The target is an anti-sigma factor antagonist, with the sequence: MFEVAVVDTGETVLLRVCGELDICTAAQLDQVLAPLLSRPCELDLGEVSFTDSTGVNLLIRLQRRAASQGGTLRLVAVTRPVLRVLEITGTAGVLLLGPEPPSTRPGADPV

The starting binder is a 123-residue nanobody (VHH), with the sequence: EVQLVESGGGVVQPGRSLRLSCAASGFSISDYNMHWVRQAPGKGLEWIGNIDEEGSTTYNPSLKSLVTISRDDSTNTLYLQMNSLRAEDTAIYYCARLGIIIRTDRLIIIVSWGKGTLVTVSS

The site combines the target's Leu75–Thr79 stretch, a hydrophobic surface that includes Leu83, Leu96 and Leu97, and the charged residues Asp44, Glu47 and Arg80. The binder's CDR3 loop forms backbone hydrogen bonds with target Val76 and Val78, while CDR1 and framework residues cover parts of the target's Gly93–Pro102 segment.

Numbering is sequential along each chain, not by an antibody scheme. Each candidate makes one change to the baseline, the best binder so far. All structures and binding outcomes are computational estimates, and none has been measured.

## Candidate 1: Arg106→Gly

Binder Arg106, in CDR3, forms salt bridges with target Asp44 and Glu47 and lies against Gly46. After Arg106→Gly, the binder is predicted to hold the target far more loosely than the baseline does. No reliable pose emerges, but lost charge pairing and a more flexible loop are plausible causes.

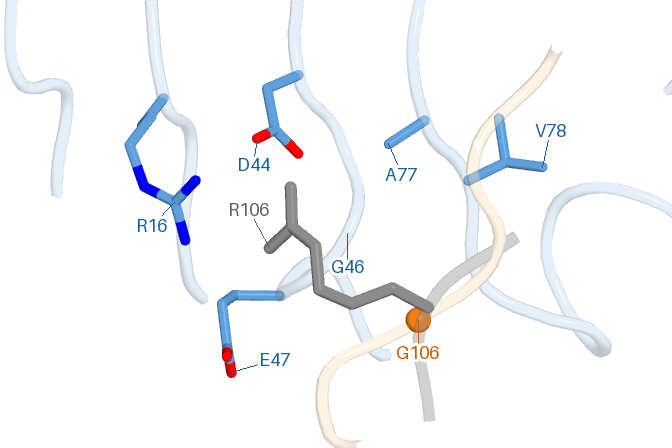
Arg106→Gly near target Asp44, Gly46 and Glu47, with the old side chain in gray, the new residue in orange and target residues in blue. In every panel, a dashed line is a polar contact in that particular model; the text counts only contacts that most of the models share.

## Candidate 2: Arg106→Leu

Arg106→Leu replaces the same partner of target Asp44 and Glu47 with a hydrophobic side chain. The change is expected to lower affinity. Its contacts are uncertain, although leucine's bulk presumably cannot substitute for a positive charge beside two carboxylates.

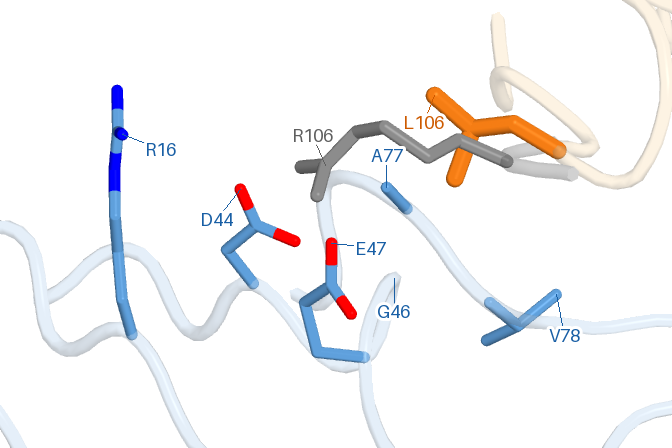
Arg106→Leu beside target Asp44, Gly46 and Glu47.

## Candidate 3: Ile109→Val

Binder Ile109 touches target Val76 and Leu96 and shares a backbone hydrogen bond with Val76. Against the baseline, Ile109→Val likely loses on predicted binding. The complex cannot be modelled with confidence; this interface may be too marginal to spare even a methylene group.

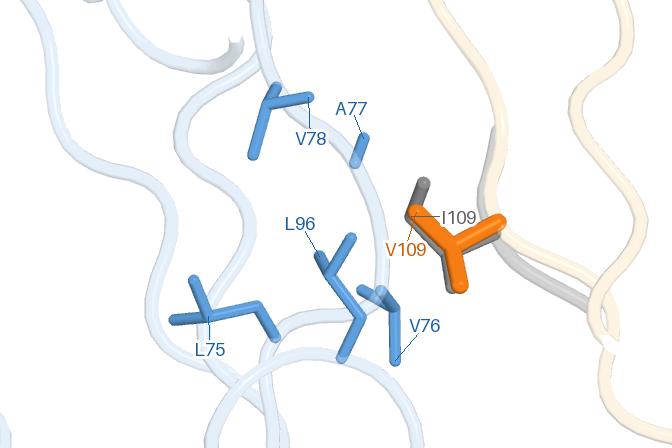
Ile109→Val with target Leu75–Val78 and Leu96.

## Candidate 4: Arg106→Asn

Arg106→Asn puts a short, neutral amide in place of the arginine that pairs with target Asp44 and Glu47. Once it is made, the binder is expected to grip more loosely than the baseline. No dependable pose results, but polarity alone appears not to replace arginine's charge and reach.

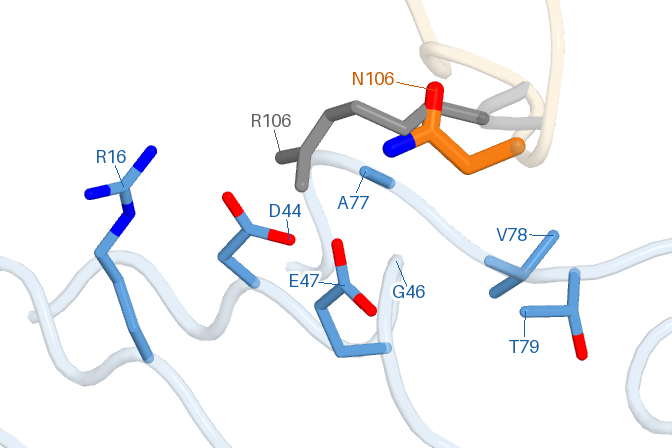
Arg106→Asn near target Asp44, Gly46 and Glu47.

## Candidate 5: Ile108→Leu

Binder Ile108 only grazes target Val76 and Ala77. With Ile108→Leu, predicted binding worsens. The variant's placement is uncertain, and such light original contacts do not explain the loss. The starting design remains the baseline.

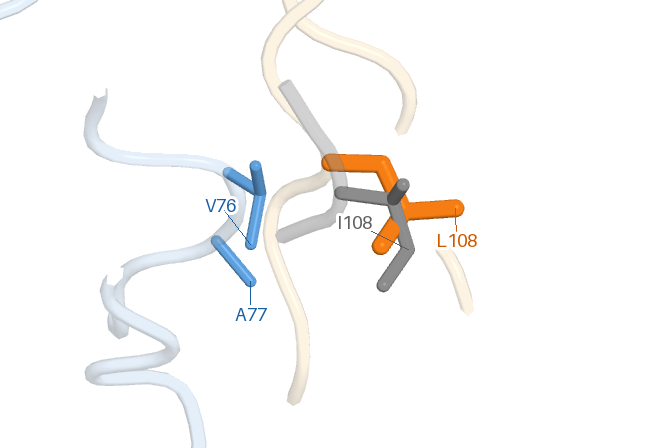
Ile108→Leu beside target Val76 and Ala77.

## Candidate 6: Ile102→Glu

Binder Ile102, in CDR3, makes marginal contact with target Arg80. In the Ile102→Glu variant, predicted recognition of the target improves over the baseline. Glutamate forms a salt bridge with that arginine, which probably prefers a hydrogen-bond acceptor to a hydrocarbon neighbour. The change is carried forward.

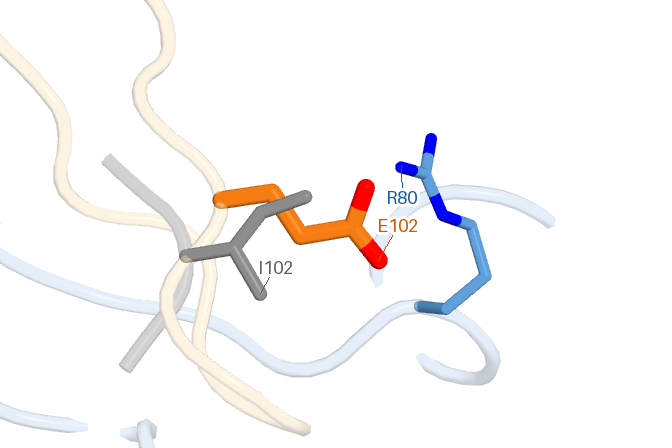
Ile102→Glu beside target Arg80.

## Candidate 7: Ile100→Phe

Binder Ile100, also in CDR3, just reaches target Leu96. After Ile100→Phe, the binder is predicted to hold on far more tightly than the baseline does. The ring rests against target Leu83 and Leu96, probably covering hydrophobic surface that isoleucine leaves open. Elsewhere, binder Leu98 gains contact with target Leu97, and binder Leu107 loses contact with target Thr79. Phe100 joins Glu102 in the baseline.

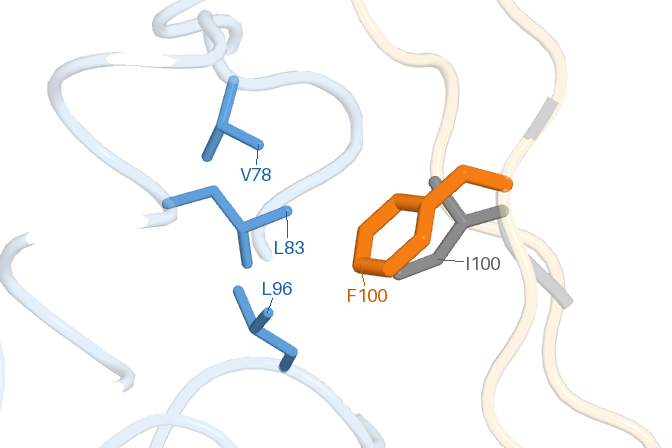
Ile100→Phe with target Val78, Leu83 and Leu96.

## Candidate 8: Glu54→Asp

Binder Glu54, in CDR2, has no consistent contact with the target. Glu54→Asp is expected to leave affinity essentially intact. Aspartate finds no steady partner either, which likely explains the indifference. The baseline keeps Glu54.

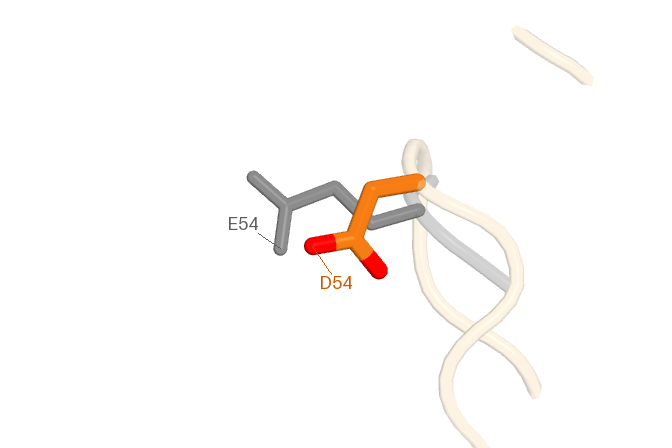
Glu54→Asp, with no target residue close enough to be drawn.

## Candidate 9: Ile109→Val

In the current baseline, binder Ile109 contacts target Leu75–Val78 and Leu96, with its backbone bonded to Val76. Against this baseline, Ile109→Val likely ties on predicted binding. Valine retains the hydrogen bond and still touches target Val76, Ala77 and Leu96. The contrast with candidate 3 suggests that an interface supported by Phe100 and Glu102 can absorb a small loss of packing. The change is not adopted.

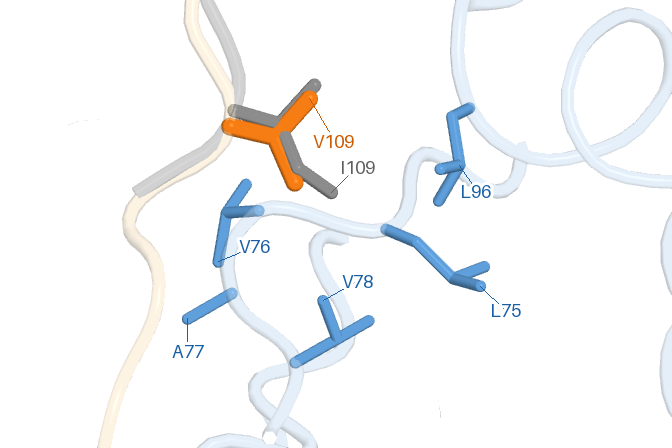
Ile109→Val alongside target Leu75–Val78 and Leu96.

## Candidate 10: Ile108→Ala

Ile108→Ala trims the side chain that brushes target Val76 and Ala77. Once it is made, the modelled grip is about as tight as the baseline's. Alanine brushes the same residues, and binder Arg106 gains contact with target Ala77. Bulk at binder position 108 seems dispensable in this background, though the baseline keeps isoleucine.

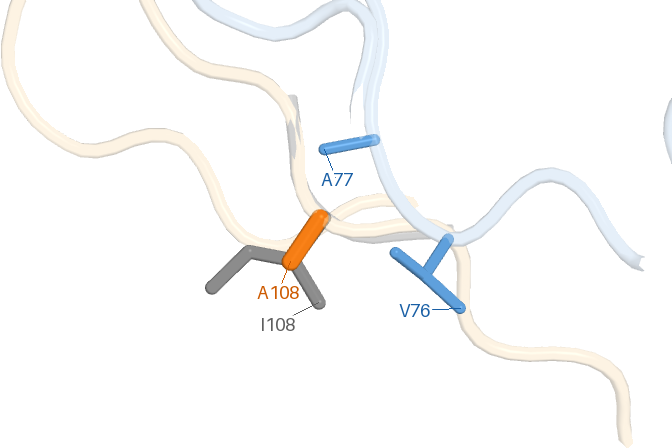
Ile108→Ala beside target Val76 and Ala77.

## Candidate 11: Glu102→Asp

Binder Glu102 forms the salt bridge with target Arg80. With Glu102→Asp, predicted binding holds. Aspartate makes the same bridge, perhaps because the flexible arginine accommodates a shorter partner. The baseline is unchanged.

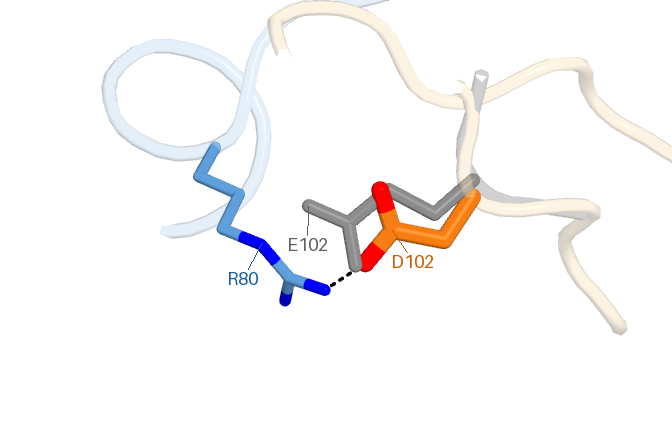
Glu102→Asp next to target Arg80.

## Candidate 12: Ile109→Ala

Ile109→Ala removes most of the side chain lying against target Leu75–Val78 and Leu96. In this variant, predicted recognition is poorer than in the baseline. The backbone bond to target Val76 survives, but the residue's packing disappears, which probably accounts for the loss. Target Leu97 also exchanges its contact with binder Leu98 for one with binder Ala96.

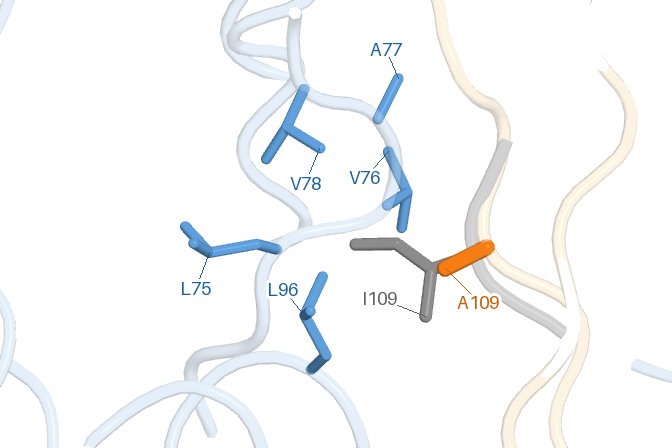
Ile109→Ala with target Leu75–Val78 and Leu96.

## Candidate 13: Ser112→Phe

Binder Ser112, at the end of CDR3, has no stable target contact. After Ser112→Phe, the binder is predicted to hold on about as tightly as the baseline does. The ring meets target Gly107 and Pro110, near the C-terminus, where the chain may be too mobile for added contact to matter. Serine stays in the baseline.

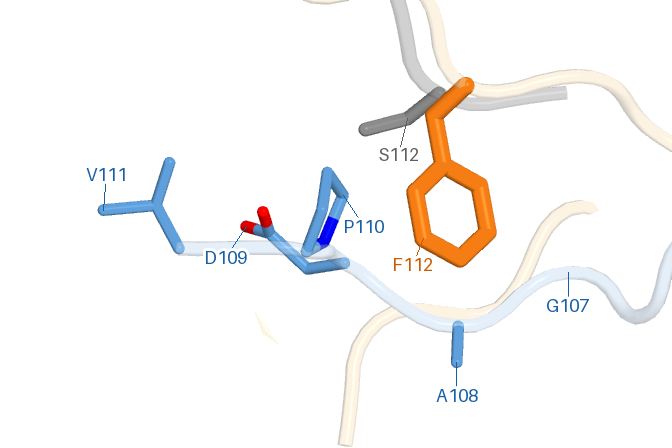
Ser112→Phe near target Gly107–Val111.

## Candidate 14: Asp105→Ser

Binder Asp105, in CDR3, lightly touches target Gly46 and Thr79. Asp105→Ser is expected to raise affinity. Serine makes only glancing contacts with target Gly46, Val78, Thr79 and Arg80, while binder Leu107 regains its contact with target Thr79. The smaller residue may let the loop settle, or removing a negative charge near the target's acidic patch may help. Ser105 enters the baseline.

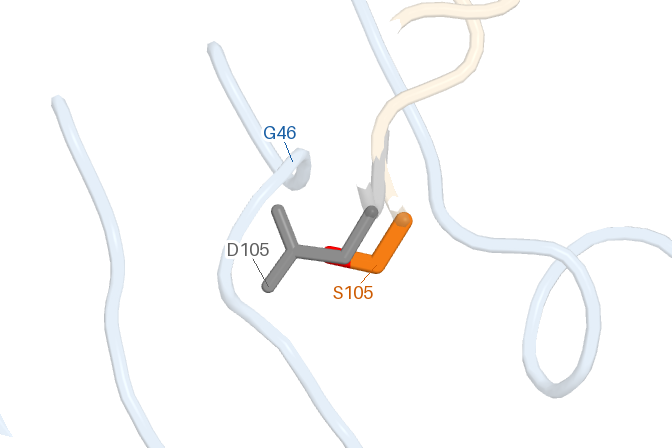
Asp105→Ser beside target Gly46.

## Candidate 15: Leu98→Val

Binder Leu98 sits against target Leu96 and Leu97. Compared with the baseline, Leu98→Val likely loses on predicted binding. Valine keeps only the contact with target Leu97, and is apparently too short to span both leucines. Binder Ile109 picks up contact with target Leu96, seemingly without compensating.

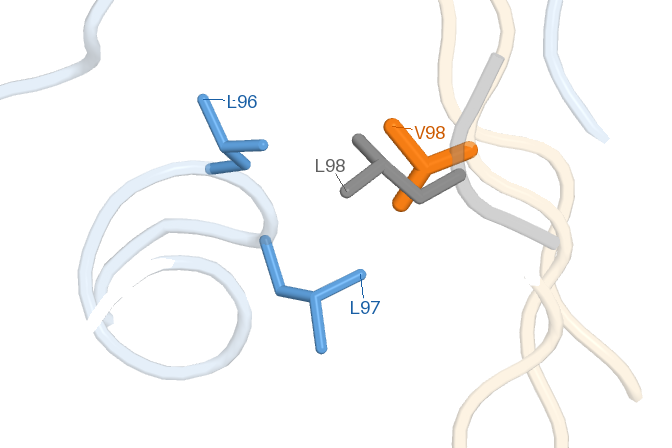
Leu98→Val with target Leu96 and Leu97.

## Candidate 16: Ile109→Leu

Binder Ile109 now lies along target Leu75–Val78, still hydrogen-bonded to Val76. Once Ile109→Leu is made, the binder is expected to grip far more loosely than the baseline. Leucine keeps the backbone bond but trades target Leu75 for Leu96, and binder Phe100 loses its own contact with target Leu96. Because the two side chains are the same size, shape is the likely cause: moving the branch point may disturb the neighbouring ring's packing.

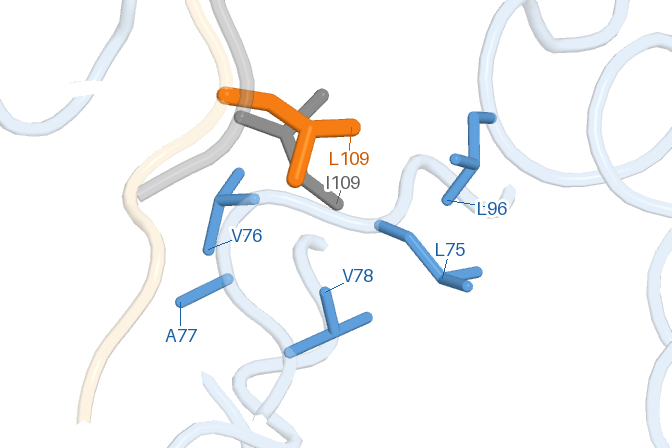
Ile109→Leu alongside target Leu75–Val78 and Leu96.

## Candidate 17: Glu102→Gln

Glu102→Gln removes the charge from the binder's salt-bridge partner for target Arg80. Computed binding stays about the same. Glutamine hydrogen-bonds to the arginine, suggesting that a polar acceptor is sufficient here even without a formal charge. The baseline retains glutamate.

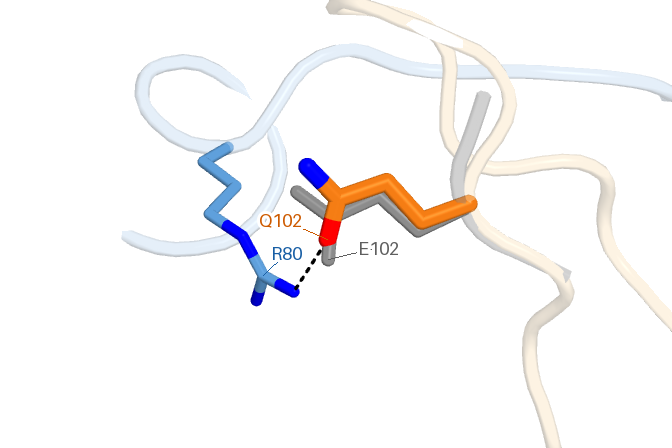
Glu102→Gln next to target Arg80.

## Candidate 18: Phe100→Met

Binder Phe100 spans target Leu83 and Leu96. In the Phe100→Met variant, modelled recognition is poorer than in the baseline. Methionine contacts only target Leu83, while binder Ile109 takes up contact with target Leu96. A slender, flexible chain probably covers this surface less well than a broad ring.

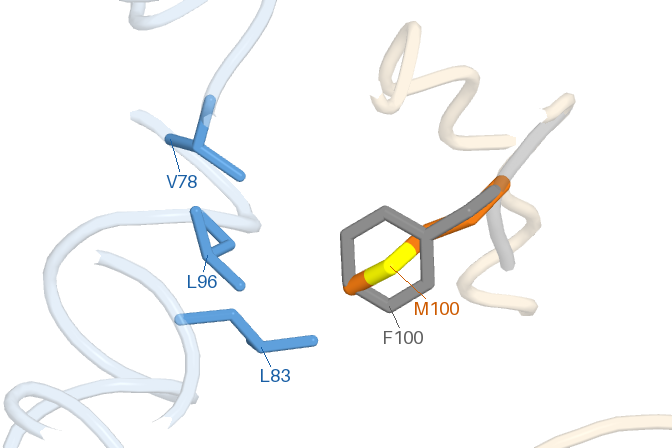
Phe100→Met with target Val78, Leu83 and Leu96.

## Candidate 19: Leu107→Val

Binder Leu107 contacts target Val78, Thr79, Arg80 and Leu83, and shares a backbone hydrogen bond with Val78. After Leu107→Val, the binder is predicted to hold the target far more loosely than the baseline does. Valine preserves the bond and the contacts with target Val78 and Thr79, but loses those with Arg80 and Leu83. Leucine's reach to these helix residues therefore appears important.

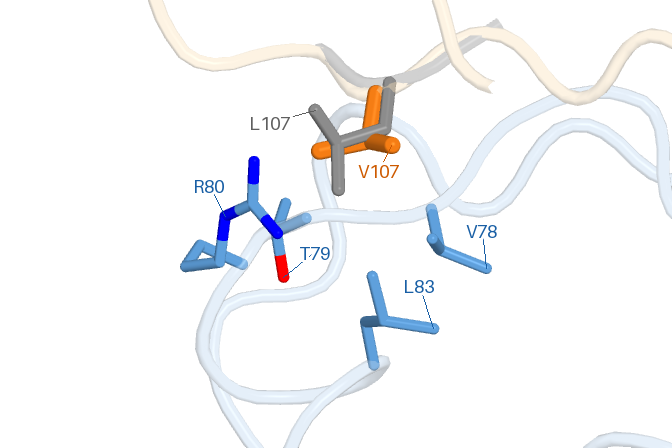
Leu107→Val with target Val78, Thr79, Arg80 and Leu83.

## Resulting design and interface preferences

The best design is candidate 14, which carries Ile100→Phe/Ile102→Glu/Asp105→Ser. It is predicted to bind far better than the starting nanobody, and its interface is modelled with confidence.

Its sequence is: EVQLVESGGGVVQPGRSLRLSCAASGFSISDYNMHWVRQAPGKGLEWIGNIDEEGSTTYNPSLKSLVTISRDDSTNTLYLQMNSLRAEDTAIYYCARLGFIERTSRLIIIVSWGKGTLVTVSS

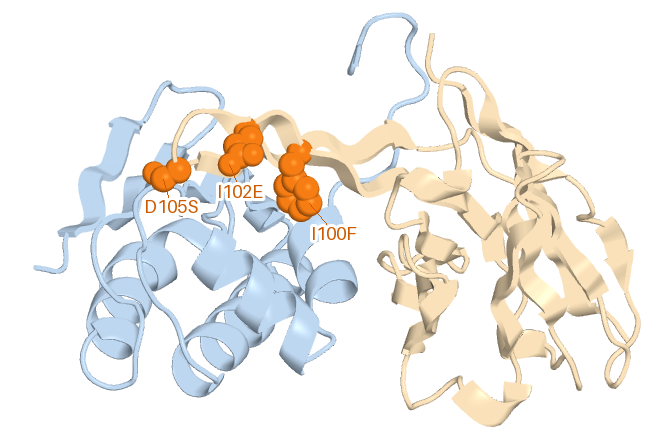
The whole final complex, with the target in pale blue, the binder in pale orange and the side chains of Ile100→Phe/Ile102→Glu/Asp105→Ser as orange spheres.

The predictions favor a CDR3 that pairs its backbone with target Val76 and Val78 and surrounds those bonds with well-fitted hydrophobic side chains. In the binder, that means leucine at 107 to reach target Arg80 and Leu83, phenylalanine at 100 to span target Leu83 and Leu96, and leucine at 98 to cover target Leu96 and Leu97. Binder position 109 favors β-branched isoleucine, with valine tolerated only in the background containing Phe100 and Glu102. Binder His35, Leu45, Trp47, Val111 and Trp113 complete the modelled interface, but their preferences are untested.

Around this core, the predictions favor arginine at binder position 106, facing target Asp44, and a hydrogen-bond acceptor at 102, facing target Arg80, where glutamate, aspartate and glutamine serve about equally. Serine is preferred to aspartate at binder position 105, while the changes tried at 54, 108 and 112 offer no gain. The changes to avoid are those predicted to weaken binding: neutral replacements for Arg106, valine at 98 or 107, isoleucine or methionine at 100, leucine at 108, and alanine or leucine at 109. Preserving the backbone hydrogen bonds does not appear to be enough when the side chains around them have the wrong length or shape.